The antibody Fv covered a surface of small ribosomal subunit protein uS10, from Lachnoclostridium phytofermentans, where a helix and neighboring strands presented hydrophobic side chains bordered by charged ones. All structures and binding effects were computational predictions, not measurements.

Target sequence: MANQVMRITLKAYDHHLIDASAGKIIETVKKTGSKVSGPVPLPTKKEIVTVLRAVHKYKDSREQFEQRTHKRLIDIIAPTQKTVDALSRLEMPAGVYIDIKMKAK

Starting Fv: VH: QVQLVQSGAEVKKPGSSVKVSCKASGYSFTSYDISWVRQAPGQGLEYLGYINVYKDKTNYNDKFKGRVTITADKSTSTAYMELSSLRSEDTAVYYCARGFILSNPWDMDVWGQGTMVTVSS VL: DVVMTQSPLSLPVTLGQPASISCRSSQSVQNPFGDTYLYWFQQRPGQSPRRLIYKNFNRDSGVPDRFSGSGSGTDFTLKISRVEAEDVGVYYCMQARKSPVTFGQGTKLEIK

The two are predicted to dock like this:
Amino acid sequence: MANQVMRITLKAYDHHLIDASAGKIIETVKKTGSKVSGPVPLPTKKEIVTVLRAVHKYKDSREQFEQRTHKRLIDIIAPTQKTVDALSRLEMPAGVYIDIKMKAK
Amino acid sequence: QVQLVQSGAEVKKPGSSVKVSCKASGYSFTSYDISWVRQAPGQGLEYLGYINVYKDKTNYNDKFKGRVTITADKSTSTAYMELSSLRSEDTAVYYCARGFILSNPWDMDVWGQGTMVTVSS
Amino acid sequence: DVVMTQSPLSLPVTLGQPASISCRSSQSVQNPFGDTYLYWFQQRPGQSPRRLIYKNFNRDSGVPDRFSGSGSGTDFTLKISRVEAEDVGVYYCMQARKSPVTFGQGTKLEIK
């Protein structure tokens, strides 16, 4: 436990949501006395989604939409039990995905 | 040391109920979900359900048709699984396992030692 | 329910040789962001299961680096680069993407 790093990866389609969520996490970590690194923005993943539109019941109407996946990394160095407890009580909005890994430092 | 220590082996008759305990130590009980998994002799693993200890909310495998009840007592850091209307096919080792609430309730990073439940006439 | 199918079900291996265990799911176990909810457990004789790999690519603390997970979509593999005597046991894959959580049938690894 003493050399563990908790790495939190946030993913969302809405950058306002991800930045607000990252802020909540960082504030919680600092208030509970653990060291934190980040948030580090990772490259935004872009996806093109092609949709056929039936505007007049005739074929071959197409539109393309860009869907962006925003990513943020937060590392918590040797998180205390108080930090883990506080994080476990956070409520994240729908649309923000959280992935947590424990790494040796 | 993080541990999940389960209650002892039980022998039950068909139609009765069994309640298995899982006492947590070495970590904050309310920060982790508790899942229950069983293993019939010589067989694989089967999921029963979990409880979100902090919110006191459960999720059950529909296969058990309401026969399973999972509870938790925060004051004793103990989770319970009760299986009713026991049948011979319920003979199995029953395990508890934890998962961090913010990650995935089914992470199952730490397991109890298992509780043998034998259902026989 | 997501069906998890392991092969082989029995795997005799010579000490020091590699081993591979396949796990296939009946539907994708990835979320829209590509995170993979595929887990590997080891059950030594007479013991509780022990998590080896979580979310397909992440080795647990204390798990030797000879263990690795790979694959995507519906096809996954646990590899042991050099089998040691302590690796004897049954290996299970598990999906945690959709409730109910489901396990593969298990693969019994034995030393020849």

Numbering ran sequentially along each chain, and residues without a heavy-chain or light-chain label belong to the target. Each step was compared with the parent sequence, the best design up to that point.

The first step, heavy-chain p.Tyr32Val and p.Tyr54Gln with light-chain p.Lys55Ser, was computed to be strongly unfavorable. Heavy-chain Tyr32 had lacked a steady contact, but heavy-chain Tyr54 had rested on Arg89 and light-chain Lys55 had formed a salt bridge with Asp99. The variant could not be placed reliably, and no single edit could be blamed.

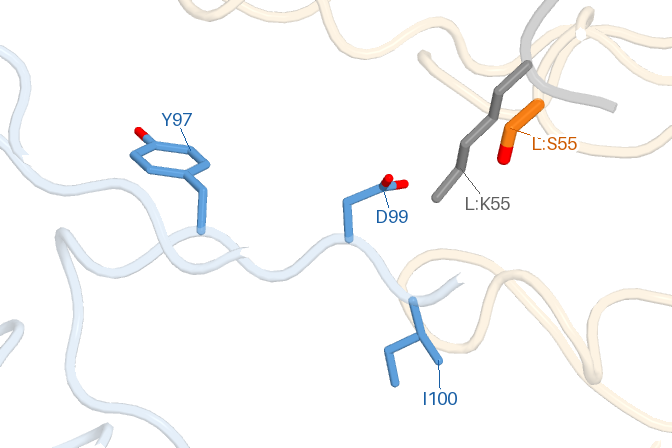
Light-chain p.Lys55Ser near Tyr97, Asp99 and Ile100, with the old side chain gray, the new one orange and target residues blue. Only one of the repeated predictions is pictured each time, with dashes for its possible hydrogen bonds; the text counts only contacts that most of the models share.

Heavy-chain p.Ser103Asp with light-chain p.Pro32Arg was computed to be favorable. Where the proline had grazed Tyr13, the arginine packed against Tyr13 and Tyr97 and hydrogen-bonded to the latter, although light-chain Asp35 and Tyr37 lost their Tyr97 contacts. The new aspartate still touched Ile100 but lay near the like-charged Asp99, making the arginine the more plausible contributor. Both edits were carried forward.

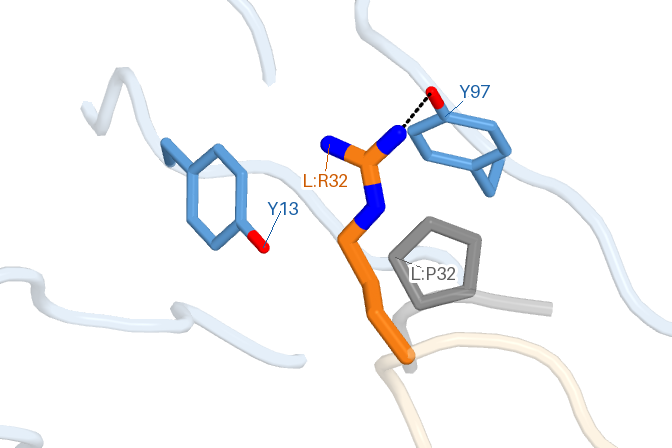
Light-chain p.Pro32Arg beside Tyr13 and Tyr97.

Combining heavy-chain p.Leu102Val with light-chain p.Asp35Gln and p.Lys55Ile gave a strongly unfavorable prediction, with no dependable binding mode. The edits shortened a leucine lying against Leu87, Ile98 and Ile100 and removed the charges paired with Lys11 and Asp99.

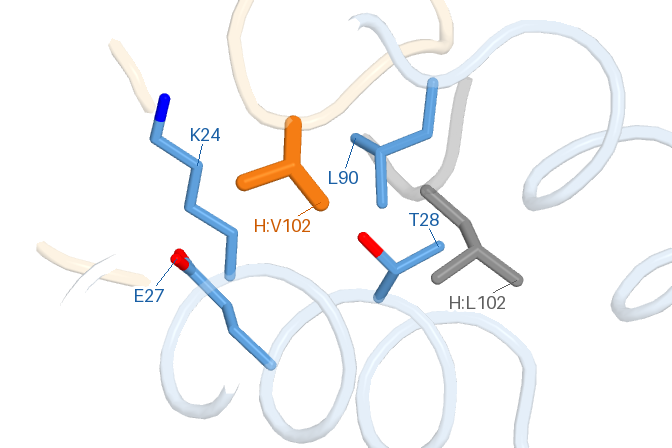
Heavy-chain p.Leu102Val with Lys24, Glu27, Thr28 and Leu90.

The reversion heavy-chain p.Asp103Ser was computed to be neutral, so the aspartate stayed. Serine preserved the Ile100 contact without placing a charge near Asp99. This indifference suggested that light-chain Arg32 had supplied the earlier gain.

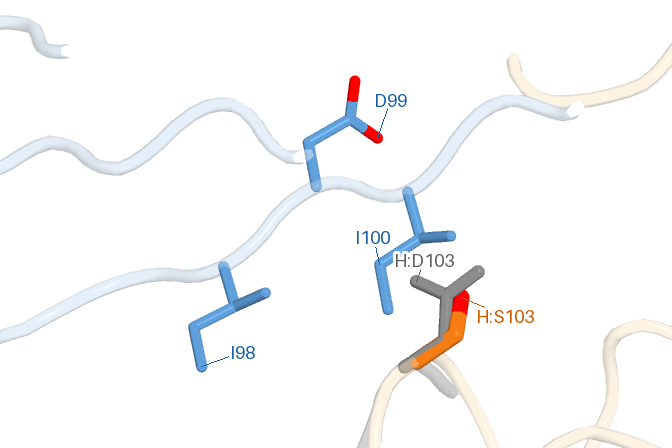
Heavy-chain p.Asp103Ser beside Ile98, Asp99 and Ile100.

Next, heavy-chain p.Phe100Leu with light-chain p.Lys55Val was computed to be highly unfavorable. An aromatic ring that had covered Val84, Ser88 and Ile100 was removed along with the salt-bridge partner of Asp99, and no credible complex emerged. Either loss could have been responsible.

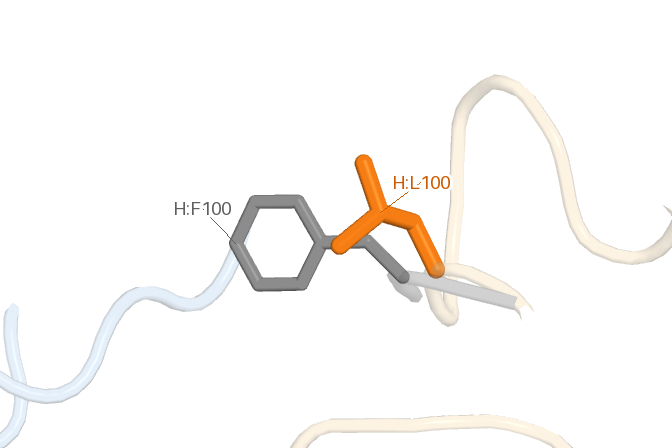
The site of heavy-chain p.Phe100Leu.

For heavy-chain p.Leu102Tyr with light-chain p.Arg32Val and p.Asn58Asp, the computed effect was unfavorable. The tyrosine exchanged Leu87 for Leu90 and Met92, while the valine lost Tyr13 and the hydrogen bond to Tyr97. The aspartate added salt bridges to Lys101 and Lys103, but these apparently could not offset the other changes.

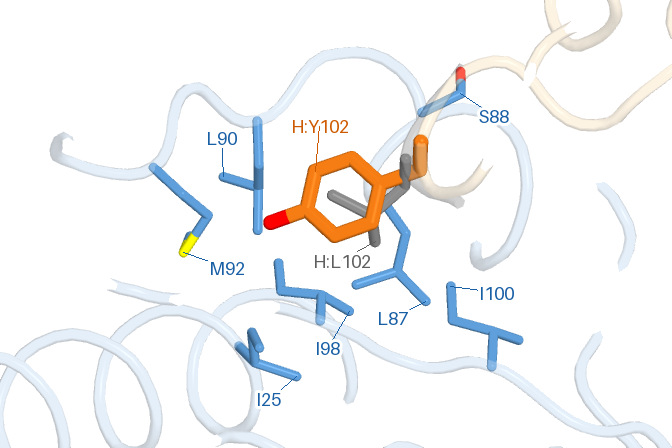
Heavy-chain p.Leu102Tyr among Leu87, Leu90, Met92, Ile98 and Ile100.

On its own, heavy-chain p.Ser31Leu was computed to be strongly unfavorable, leaving the Fv without a reliable placement. The serine had hydrogen-bonded to Asp85 and Ser88 on the helix. Leucine, bulkier and lacking a hydroxyl, probably fitted this polar site poorly.

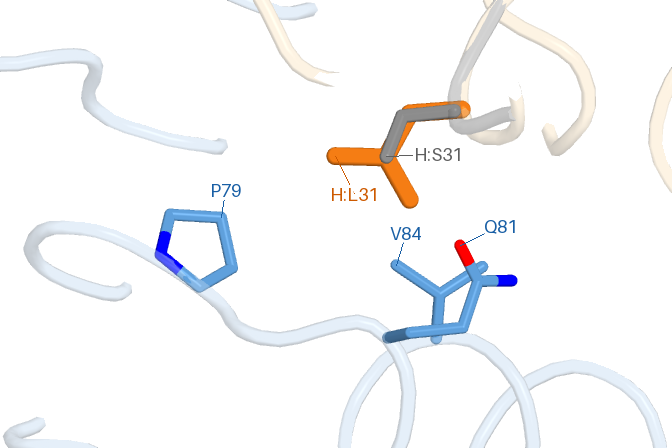
Heavy-chain p.Ser31Leu with Pro79, Gln81 and Val84.

Light-chain p.Arg32Pro and p.Asp35Glu together left the prediction essentially unchanged and were not retained. The proline gave up the arginine's hold on Tyr13 and Tyr97. However, the glutamate kept the Lys11 salt bridge and reached Tyr97, as did light-chain Asn31 and Tyr37, which may have compensated.

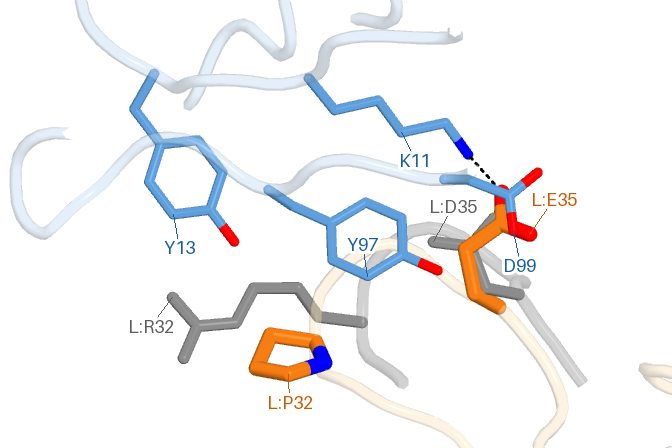
Light-chain p.Asp35Glu and p.Arg32Pro near Lys11, Tyr13, Tyr97 and Asp99.

Heavy-chain p.Thr30Glu was computed to be neutral, and the parent sequence stood. The threonine had hydrogen-bonded to Arg89, which the glutamate only brushed despite its complementary charge. Heavy-chain Ser31 gained a hydrogen bond to Arg89, perhaps covering the loss.

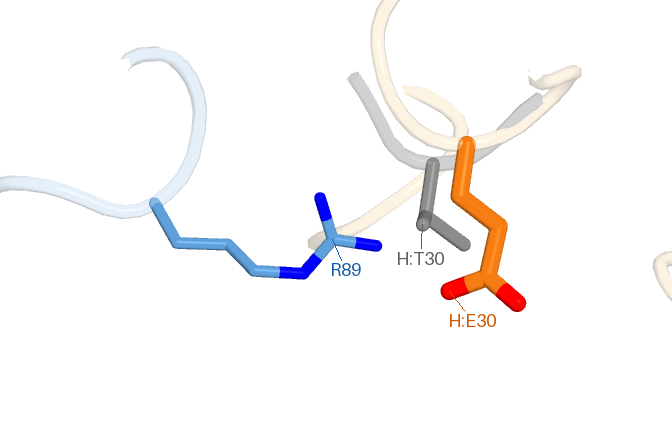
Heavy-chain p.Thr30Glu beside Arg89.

The light-chain combination p.Arg32Leu, p.Asp35Glu and p.Lys55Tyr was computed to be highly unfavorable, and its binding geometry was unresolved. The replaced residues had engaged Tyr13, Tyr97, Lys11 and Asp99. Because the glutamate had been tolerated earlier, losing the arginine or the bridge to Asp99 was the likelier cause.

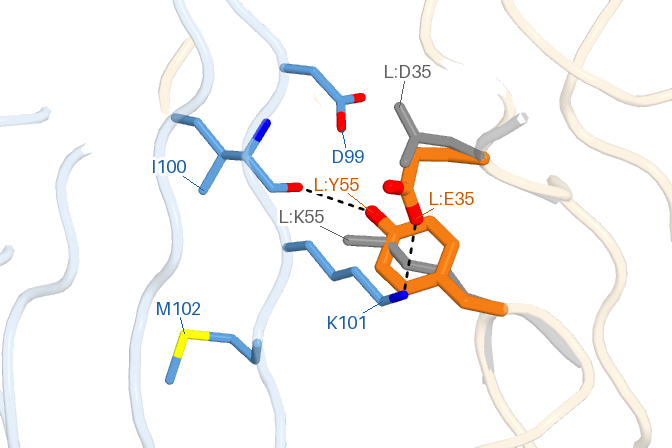
Light-chain p.Lys55Tyr and p.Asp35Glu with Asp99, Ile100, Lys101 and Met102.

Heavy-chain p.Val53Thr and p.Tyr54Arg, joined by light-chain p.Asp35Met, were computed to be favorable. Whereas the tyrosine had simply leaned on Arg89, the arginine also formed a salt bridge with Asp85 and hydrogen-bonded to Ser88, despite the nearby positive charge of Arg89. The methionine traded the Lys11 salt bridge for packing along Lys11, Tyr97, Ile98 and Asp99, and removed a negative charge beside Asp99. Heavy-chain position 53 made no steady contact before or after. All three edits entered the parent sequence, their contributions unseparated.

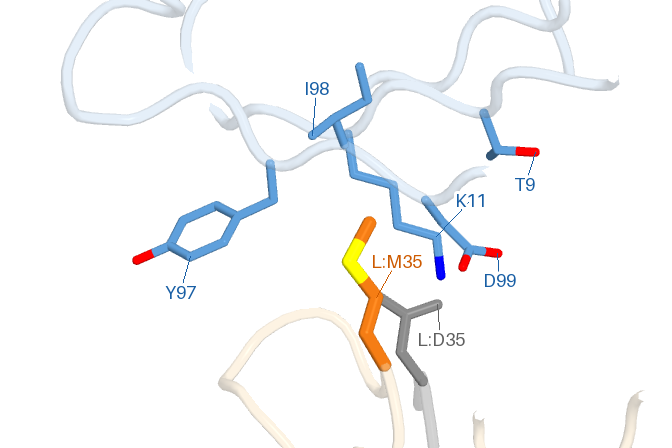
Light-chain p.Asp35Met among Lys11, Tyr97, Ile98 and Asp99.

With heavy-chain p.Trp106Gly, the computed outcome was unfavorable. Neither residue steadily touched the target, so direct contacts offered no explanation. Heavy-chain Leu102 did lose Leu87 and Leu90, suggesting that the tryptophan supported the shape of CDR-H3 better than a flexible glycine.

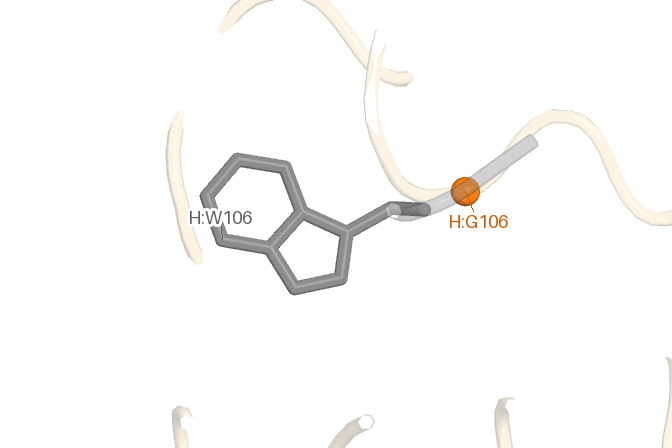
The site of heavy-chain p.Trp106Gly.

Light-chain p.Phe33Met was computed to be favorable and was kept. Both residues made a backbone hydrogen bond to Lys11 and lay against Lys11, Ala12, Tyr13, Thr69 and Tyr97. The unchanged contacts did not explain the gain, although flexible methionine may have followed this surface more closely than a rigid ring.

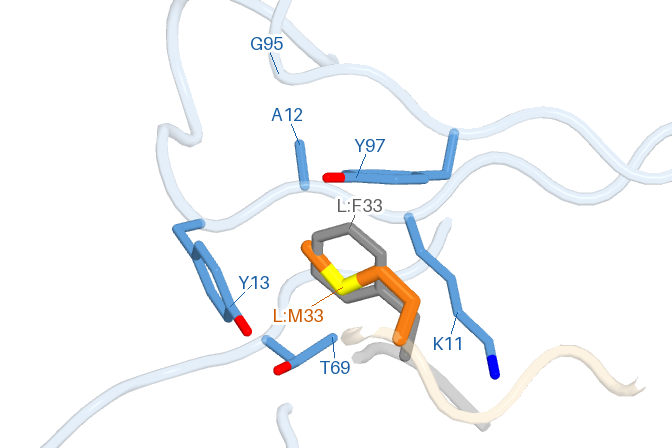
Light-chain p.Phe33Met among Lys11, Ala12, Tyr13, Thr69 and Tyr97.

A step combining heavy-chain p.Ser31His with light-chain p.Arg32Phe and p.Met33Val was computed to be strongly unfavorable, yielding no trustworthy complex. It replaced the hydroxyl serving Asp85 and Ser88 as well as both long side chains over Tyr13 and Tyr97. Given the earlier leucine result at heavy-chain position 31, the histidine alone might have sufficed.

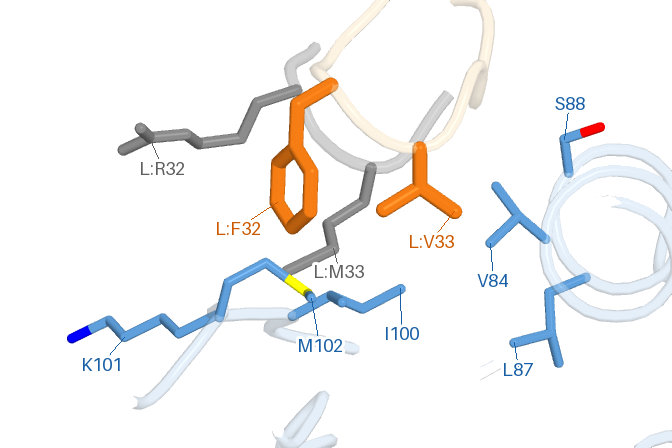
Light-chain p.Met33Val and p.Arg32Phe with Val84, Leu87, Ser88 and Ile100.

Heavy-chain p.Ser31Trp and p.Ile101Gly with light-chain p.Tyr54Glu produced a highly unfavorable prediction in which the Fv shifted. The tryptophan abandoned Asp85 and Ser88 for Pro79, Thr80, Gln81, Val84 and Met102, and heavy-chain Ser28 also lost Asp85. The glycine removed a marginal Ser88 contact, while the glutamate replaced packing on Lys101 and a hydrogen bond to the Met102 backbone with a Lys101 salt bridge. The new contacts seemed a poor substitute for the original grip on the helix.

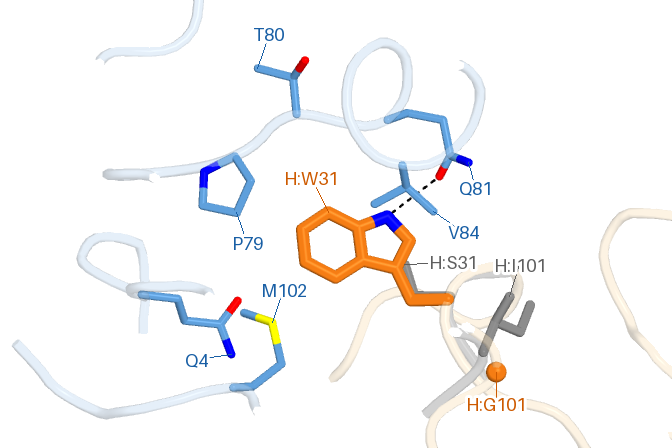
Heavy-chain p.Ser31Trp and p.Ile101Gly with Pro79, Thr80, Gln81, Val84 and Met102.

The best design carried heavy-chain p.Val53Thr, p.Tyr54Arg and p.Ser103Asp with light-chain p.Pro32Arg, p.Phe33Met and p.Asp35Met. It was computed to be far more favorable than the start, and its interface was modelled with moderate confidence.

Final Fv: VH: QVQLVQSGAEVKKPGSSVKVSCKASGYSFTSYDISWVRQAPGQGLEYLGYINTRKDKTNYNDKFKGRVTITADKSTSTAYMELSSLRSEDTAVYYCARGFILDNPWDMDVWGQGTMVTVSS VL: DVVMTQSPLSLPVTLGQPASISCRSSQSVQNRMGMTYLYWFQQRPGQSPRRLIYKNFNRDSGVPDRFSGSGSGTDFTLKISRVEAEDVGVYYCMQARKSPVTFGQGTKLEIK

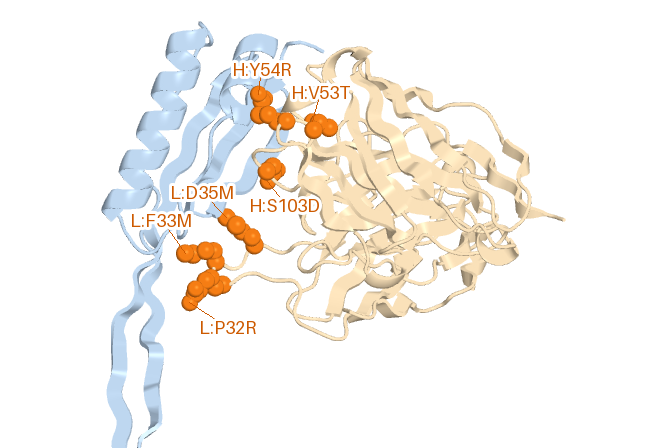
The final complex, with the target pale blue, the Fv pale orange and side chains differing from the start as orange spheres.

Overall, the predictions favored polar partners along the helix: small hydroxyl-bearing heavy-chain Ser28 and Ser31 at Asp85, heavy-chain Arg54 reaching Asp85 and Ser88, and heavy-chain Lys55 opposite nearby Glu91. Hydrophobic heavy-chain Phe100 and Leu102 covered the patch between helix and strand, apparently supported by heavy-chain Trp106. Around Lys11, Tyr13 and Tyr97, the preferred design used long, flexible side chains at light-chain positions 32, 33 and 35, with light-chain Lys55 facing Asp99. The predictions argued against bulk at heavy-chain position 31 and glycine at heavy-chain position 106. They also disfavored every variant replacing light-chain Lys55, heavy-chain Phe100 or heavy-chain Leu102, although those edits were never tested alone.